The starting design is an antibody Fv that sits with its heavy chain against Y25, E28 and F61 of the target, and its light chain along the E28 to E34 stretch and near Q70 to E73. The target is a DUF2958 domain-containing protein from an unclassified Nocardioides, possibly just one domain of it.

Target: MNADDLRGHDFYPSEDVLDTIPRLYATEDTSLWEKTVHLHYFVGACDWYIAELGEDRRIAFGYVNMGDPQNAEWGYIDLVELRQIVVDTRHGFSVVVERDLHWTPTVFGDVNDRRVR

Starting design: VH: EVQLQESGPSLVKPSQTLSLTCSVTGDKIYLNEWSWIRKFPGNKLEYMGYINMKGNTFYHPSLKSRISITRDTSKNQHYLQLSSVTTEDTATYYCANGFKPYWGEGTLVTVSA VL: DIVLTQSPATLSVTPGDSVSLSCRASQSIHRELHWYQQKSHESPRLLIKYATILKSGIPSRFSGSGSGTDFTLSINSVETEDFGMYFCQQPKSRPYTFGGGTKLEIK

The predicted pose of the binder on its target:
């Protein structure tokens, strides 16, 4: 069973939403704290905040917290790899990276600090 | 893990071009920005510029007429050239990763007759 | 250009003392300020990112505070290994800039 079978929703949003996301480097003149986060992905304590998306819809630029805020940082994200992540829990079920379906575009500095930290 | 190492001559004569190489090893190094920073005698740091993943550059305005940052992705190297050097360009030169806090060991370049 | 002004330029202390280092920005940089340590003959080492977030592997005696234009690096109970230079750096606006540094030295 792959991650898409487990997810129950589309990993990518609609094309209309994808077309609104700036291309890589399109927000280079905007500081990291002031960038708009267009997508939020999560699993457990991990968060991926997407600010820019490449033309191929594979490479994104955003803020990544892999469950340790002290190592969280801005960088490039391979969404194809992210889509395939499956985490088996000790409770006998698997979880996958989910797209935050209620996310609205939000300035990074306004994102709740506990999820960044 | 990313490792960066500067190399090049340690002594350059005034009016010549200073040329340095940064060699990079590590995972997913092609997804990066590459920076040059120098530290003058007296502990003053200057961010010189960077080259991004697409090959576009940014240069500190005070250096724009003399600086060139380039790369060779097949060798995982990027390069600094600084033309028309004077003794005021004597510094320790560092290469760095633009988004992650990885710095090379630094190389002292002395500009002297 | 955003100018970062660090004070004091030199801070002479005895191991065990607690100290605070100041960095002031010429315009608001929100929380976009990093703190680096540089010991003699070493490369700079990131201590604090985004004003308050301790980098993994950095001892908990280091902490950062502030936002906007006024920032502080604090060291609780200085150890002999902490002597060296401390720089603040802003990644907000190009050209990216560093403060002039604070030298932490043994009294």

The prefixes H: and L: mark the antibody's heavy and light chains, each numbered sequentially, and unprefixed residues are the target's. Every structure and binding change here is computed, not measured.

## Step 1: Peripheral positions

Q: What does H:L31M + L:T52G + L:K55R do?

A: It is predicted to be harmless, but no better, so the start remains the running best. All three positions only graze the target beforehand. L:R55 gains a salt bridge to E73 and a hydrogen bond to the Q70 backbone, yet these bring no net benefit.

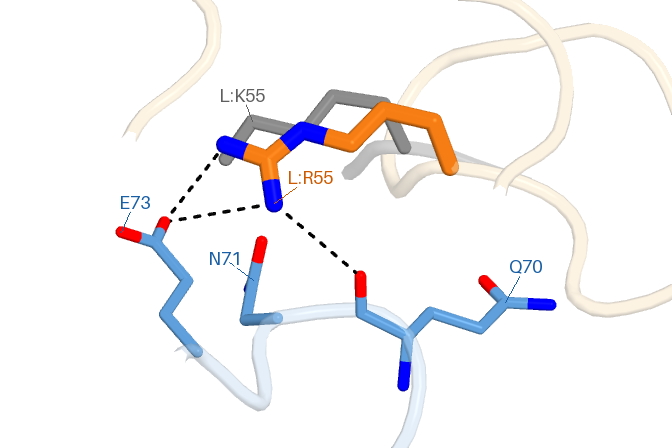
L:K55R near Q70, N71 and E73, with the old side chain gray, the new one orange and target residues blue. Only one of the repeated predictions is pictured each time, with dashes for its possible hydrogen bonds; the discussion ignores those that don't recur across predictions.

## Step 2: CDR-H2 and CDR-L1

Q: How does H:Y50H + H:N52V + L:R31M fare?

A: Computed binding stays about level, and nothing is kept. H:H50 loses the tyrosine's hydrogen bond to E28, and packing at H:52 moves from Y25 to E28. L:M31 still lies against W33, without arginine's positive charge close to R117. Gains and losses may cancel.

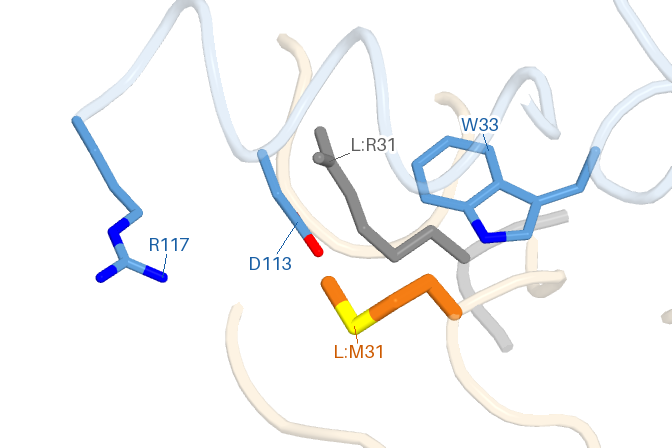
L:R31M with W33, D113 and R117.

## Step 3: Charged side chains

Q: What about H:K54L + L:E32D + L:K55H?

A: The variant is predicted to bind far worse. Previously H:K54 rested on Y25, while L:E32 hydrogen-bonded to S31 and touched W33. The variant has no reliable placement, so its contacts cannot identify a culprit.

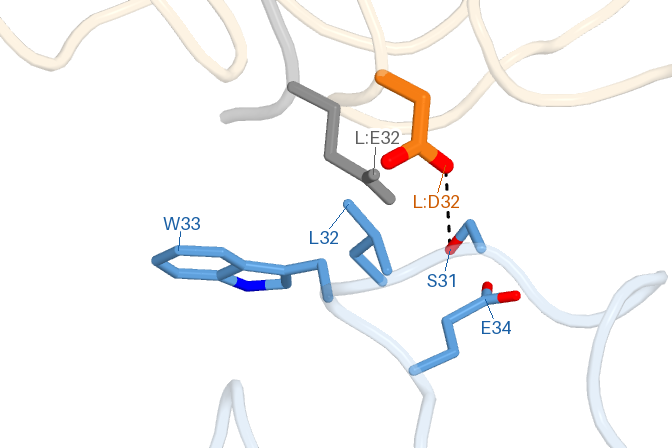
L:E32D beside S31, L32, W33 and E34.

## Step 4: CDR-H2 and CDR-L3

Q: What follows from H:M53V + H:K54Y + L:K92R?

A: The modelled interaction gets stronger, making this the running best. H:V53 keeps the backbone hydrogen bond to Y25 and extends its packing to I59 and Y76. The ring of H:Y54 covers L24 as well as Y25. L:R92 trades a salt bridge with E34 for a hydrogen bond to the D29 backbone. Broader nonpolar contact plausibly helps, though the mutations share the credit.

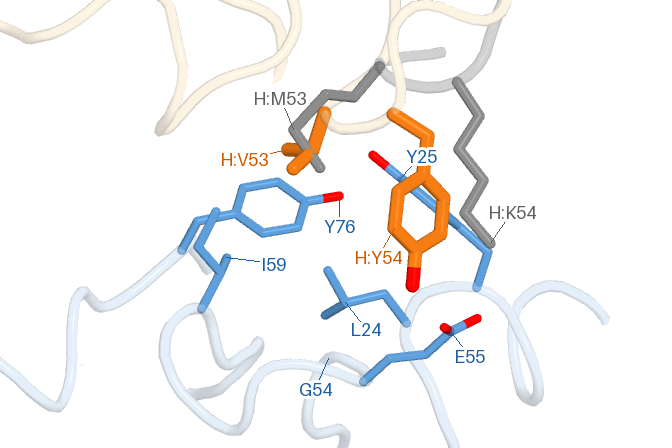
H:M53V + H:K54Y among L24, Y25, I59 and Y76.

## Step 5: CDR-H1 and CDR-L3

Q: Where does H:K28R + H:Y30E + L:R92K lead?

A: Computed binding goes down. H:R28 preserves a salt bridge to E81, but H:E30 gives up the tyrosine's packing on I59 and hydrogen bond to D78, an unlikely partner for another acid. L:K92 touches S31 instead of bonding to the D29 backbone.

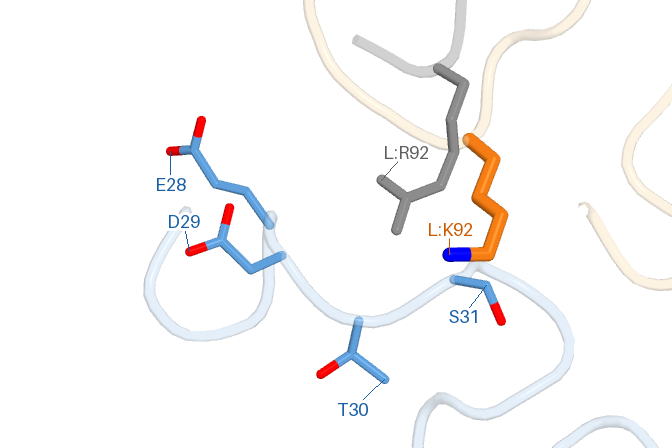
L:R92K alongside E28, D29, T30 and S31.

## Step 6: Ring substitutions

Q: What is the effect of H:Y54F + L:Y50H + L:L54H?

A: The modelled interaction gets much weaker. H:F54 still covers L24 and Y25, and L:54 still just brushes Q70. The clearest change is at L:50, where histidine retains a hydrogen bond to E73 but loses tyrosine's packing on L32 and W33. The smaller ring may leave that greasy surface uncovered.

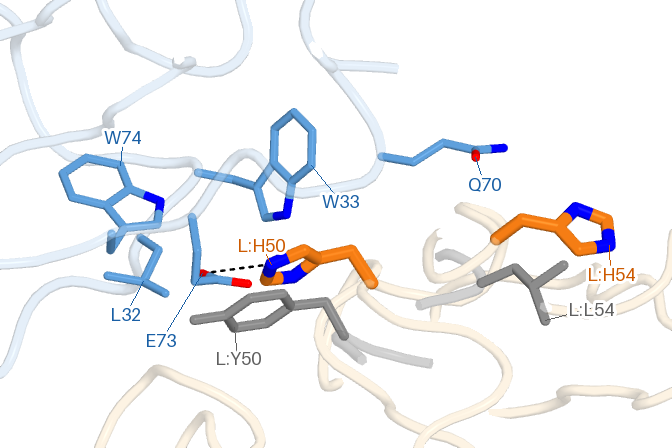
L:Y50H + L:L54H near L32, W33, Q70 and E73.

## Step 7: The heavy-chain face

Q: How does the design respond to H:Y30R + H:E33L + H:Y54L?

A: The combination is predicted to be very harmful, leaving no dependable pose. It replaces the tyrosines lying on I59 and on L24 and Y25, along with H:E33, which hydrogen-bonds to Y25 and Y76. Leucine cannot supply those bonds, but any of these losses could matter.

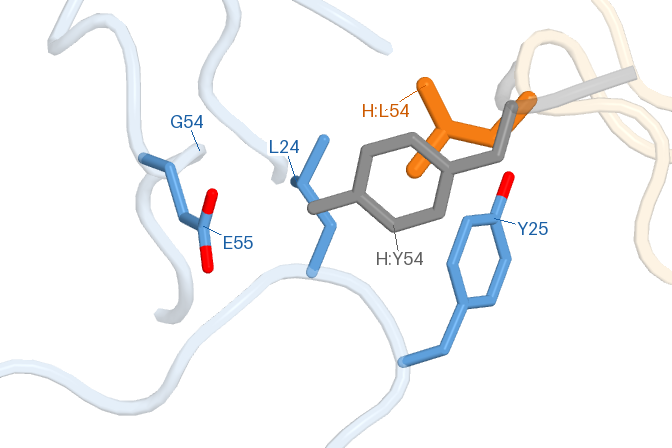
H:Y54L next to L24 and Y25.

## Step 8: Similar side chains

Q: What happens with H:L31I + L:R31K + L:R92K?

A: This variant is predicted to bind worse. H:I31 keeps Y76, I77 and D78 but loses I59, while L:K31 stays on W33. Lysine at L:92 again lacks the D29 backbone bond, hinting that arginine's longer reach and extra hydrogen-bond donors suit this loop.

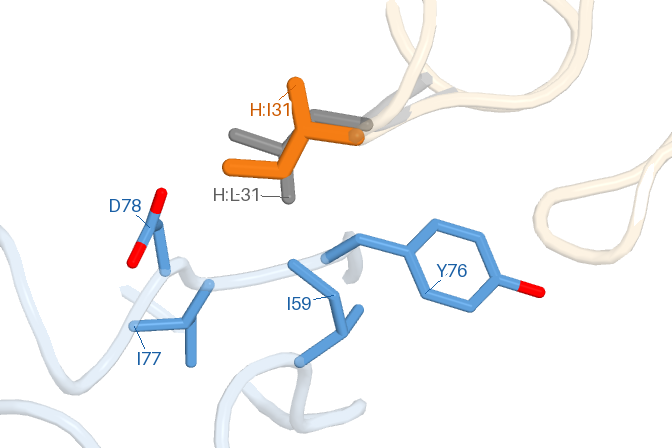
H:L31I with I59, Y76, I77 and D78.

## Step 9: Around W33

Q: What does L:R31Y + L:Y50H bring?

A: Computed binding goes down sharply, and the model cannot place the antibody with confidence. Both original residues lean on W33, and L:Y50 also engages L32 and E73. Histidine at L:50 recurs from step 6, which casts suspicion on it without isolating it.

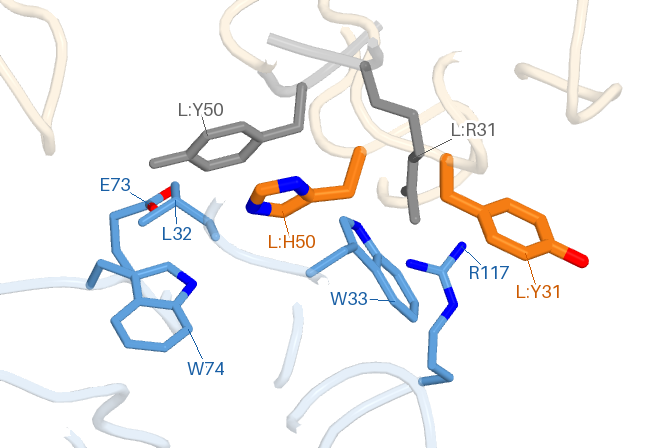
L:R31Y + L:Y50H around L32, W33, E73 and R117.

## Step 10: CDR-L2 and CDR-L3

Q: How does L:I53Y + L:R92N turn out?

A: It is predicted to bind much worse. L:Y53 makes new contact with R117, including a hydrogen bond to its backbone, while L:N92 touches S31 in place of the D29 bond. Meanwhile, the unmutated L:Y50 loses L32, W33 and E73. A gain at the edge may come at the center's expense.

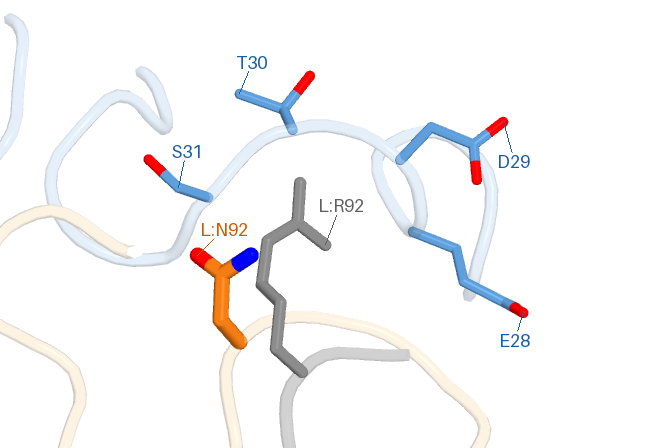
L:R92N beside E28, D29, T30 and S31.

## Step 11: The CDR3 loops

Q: What comes of H:F99W + L:P91I?

A: The pair is predicted to be helpful and joins the running best. Like the phenylalanine, H:W99 sits on F61, W74 and Y76, but its larger ring also reaches L32, which L:I91 now grazes. Nearby, L:E32 and L:Y50 gain hydrogen bonds to the backbones of L32 and W74, respectively. Fuller coverage of this hydrophobic patch is a likely explanation.

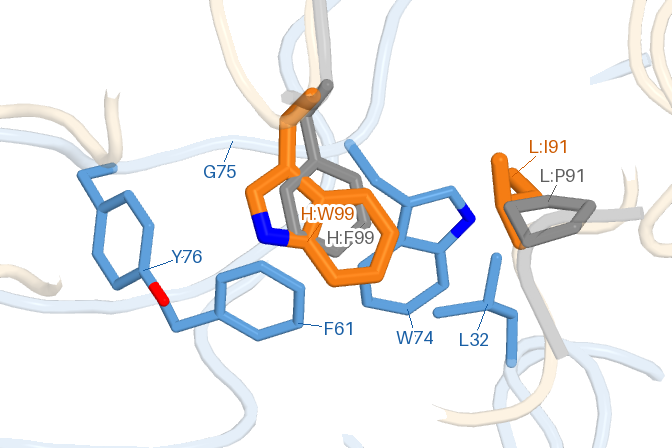
H:F99W + L:P91I against L32, F61, W74 and Y76.

## Step 12: Smaller side chains

Q: What results from H:N52G + H:Y54F + L:E32D?

A: The modelled interaction gets far weaker, with no trustworthy pose. Glycine removes a side chain that rested on Y25 and may loosen CDR-H2. H:54 loses its hydroxyl, and the acid contacting S31 and L32 is shortened. Their effects cannot be separated.

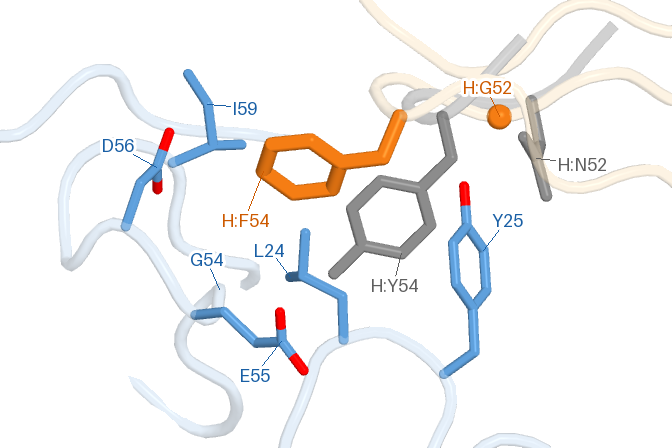
H:N52G + H:Y54F near L24, Y25 and I59.

## Step 13: The start of CDR-L2

Q: What does L:K49R + L:Y50I change?

A: Computed binding goes down steeply. At framework position L:49, arginine preserves the E73 salt bridge and the hydrogen bonds to the Q70 and A72 backbones. L:I50, however, only skims L32, abandoning tyrosine's packing on W33 and W74 and its bond to the W74 backbone. That makes it the likelier cause.

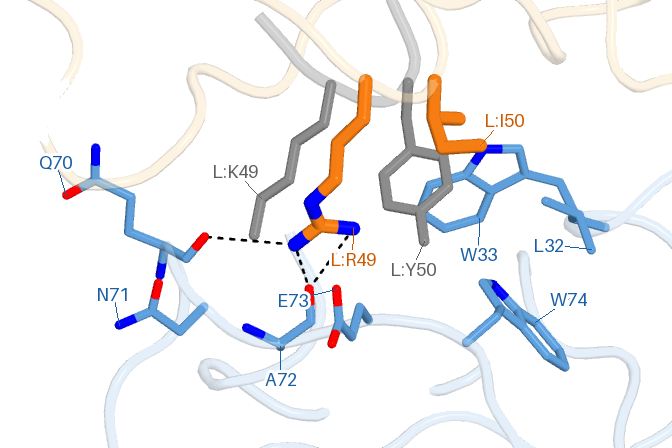
L:K49R + L:Y50I with L32, W33, Q70, A72, E73 and W74.

## Step 14: Nonpolar positions

Q: What about H:L31V + H:P101F + L:L33F?

A: The design is predicted to bind better and becomes the running best. H:V31 holds I59 and Y76 while releasing I77 and D78, and H:V53 picks up L24. H:F101 touches E73 as the proline did, and L:33 stays clear of the target. These contacts do not readily explain the gain.

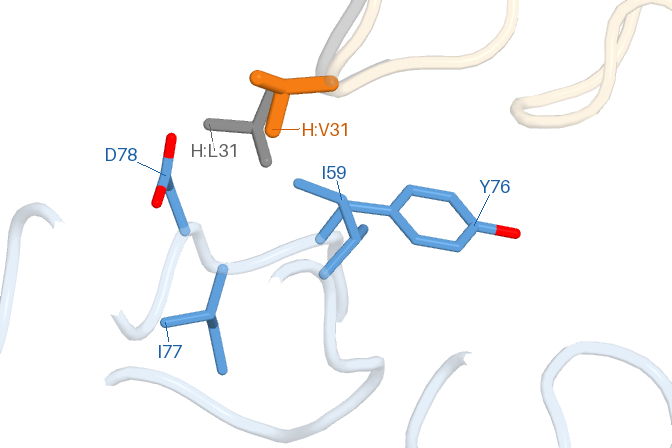
H:L31V facing I59, Y76, I77 and D78.

## Step 15: Polar positions

Q: How does H:N56E + L:E32D + L:K55H fare?

A: Computed binding goes up, and all three are carried forward. L:D32 preserves glutamate's contacts with S31 and L32, H:56 remains out of contact, and L:H55 brushes Q70. Their neighbors shift: L:Y50 adds E73, L:I53 meets W33, and L:S56 forms a backbone-to-backbone bond with Q70, although L:K49 loses its salt bridge. Both light-chain mutations appeared in step 3, so their partners and background seem to matter.

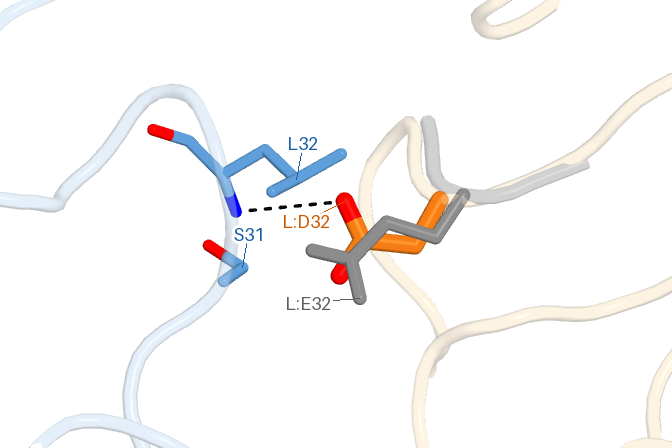
L:E32D against S31 and L32.

## Step 16: CDR-H1, CDR-L1 and CDR-L2

Q: What is the effect of H:Y30R + L:R31E + L:L54F?

A: It is predicted to be very harmful. H:Y30 had only light contact by now, but arginine there puts a positive charge close to R58, probably causing repulsion. L:E31 stays on W33 and L:F54 presses more closely on Q70. Elsewhere, L:R92 loses its hold on E28 and D29.

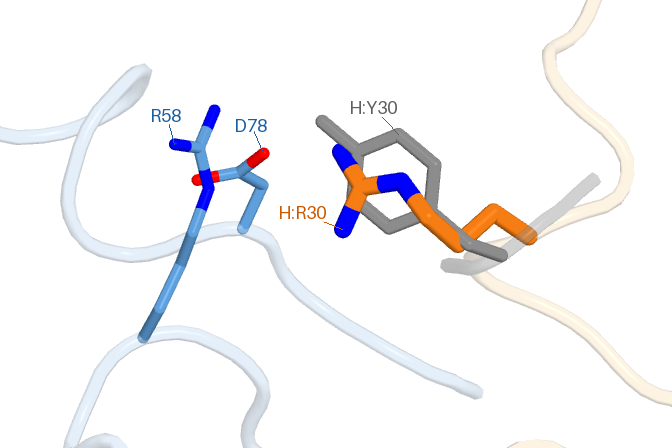
H:Y30R near R58 and D78.

## Step 17: Light-chain hydrogen bonds

Q: What happens with L:H30E + L:D32G + L:S56R?

A: The variant is predicted to bind far worse and finds no convincing pose. L:H30 had hydrogen-bonded to E34, which glutamate would probably repel. Glycine removes the side chain lying against S31 and L32, and arginine may crowd the spot where L:S56 bonded to Q70 and N71.

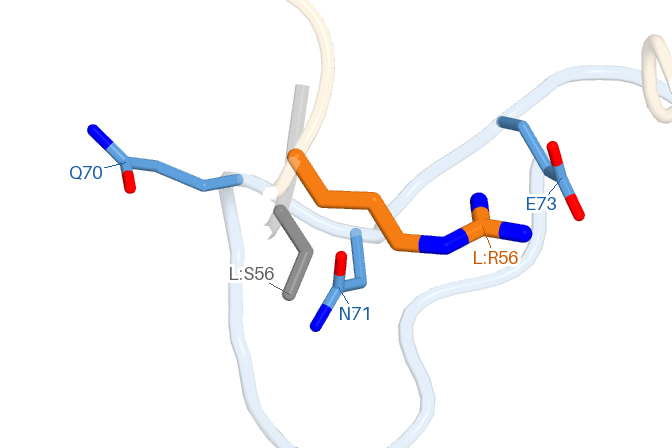
L:S56R beside Q70, N71 and E73.

## Step 18: CDR-L1 and CDR-L2

Q: Where does L:D32S + L:Y50F + L:L54F lead?

A: The modelled interaction gets much weaker, and the placement is uncertain. Phenylalanine at L:50 lacks the hydroxyl that presumably bonded to the W74 backbone, and serine may fall short of the L32 backbone. L:54 had little contact to lose, though added bulk there could also contribute.

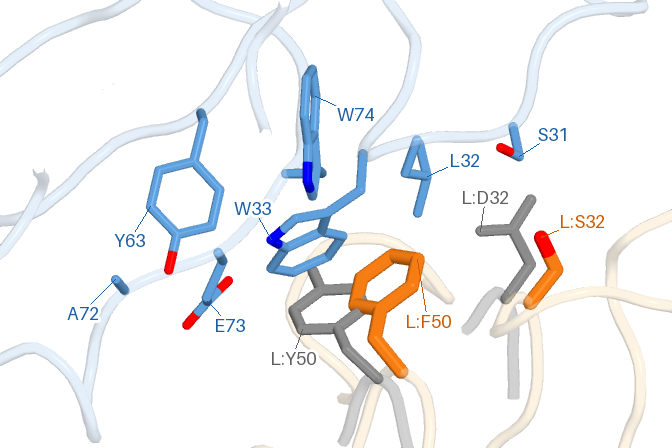
L:D32S + L:Y50F laid onto the earlier design's pose, with S31, L32, W33, E73 and W74.

## What the predictions favor

The best design overall comes from step 15 and carries the mutations of steps 4, 11, 14 and 15. It is predicted to bind far better than the start, with a confidently modelled interface.

Final design: VH: EVQLQESGPSLVKPSQTLSLTCSVTGDKIYVNEWSWIRKFPGNKLEYMGYINVYGETFYHPSLKSRISITRDTSKNQHYLQLSSVTTEDTATYYCANGWKFYWGEGTLVTVSA VL: DIVLTQSPATLSVTPGDSVSLSCRASQSIHRDFHWYQQKSHESPRLLIKYATILHSGIPSRFSGSGSGTDFTLSINSVETEDFGMYFCQQIRSRPYTFGGGTKLEIK

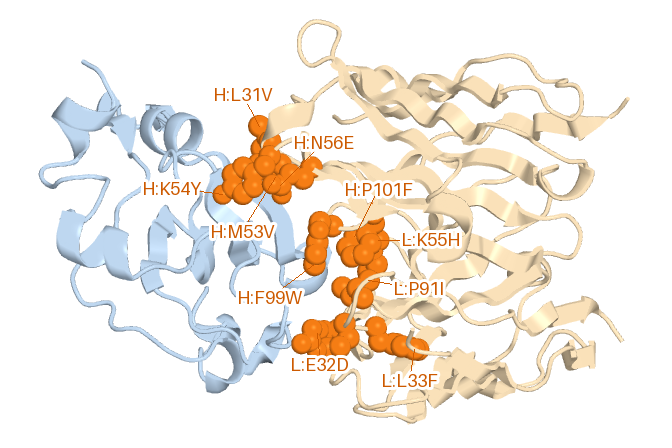
The whole final complex, with the target pale blue, the binder pale orange and side chains that differ from the start as orange spheres.

Mutations always came in groups, so preferences at single positions are inferences. The predictions favor large aromatics at the center: H:W99 over L32, F61, W74 and Y76, and L:Y50 across L32, W33, E73 and W74. On the heavy-chain side, compact valines at H:31 and H:53 fit against I59 and Y76, H:Y54 covers L24 and Y25, and H:E33 hydrogen-bonds to Y76.

Around this core, the favored side chains are polar, and many engage the target's backbone: an acid at L:32 for L32, lysine at L:49 for Q70 and A72, and a small serine at L:56 by Q70 and N71. The acidic stretch from E28 to E34 suits arginines at L:92 and L:94 and histidine at L:30.

The predictions argue against replacing L:Y50, H:Y54 or L:R92, even with close relatives, and against a charge at H:30 or a ring at L:54. Extra contacts at the rim are best avoided if they cost packing on L32 and W33.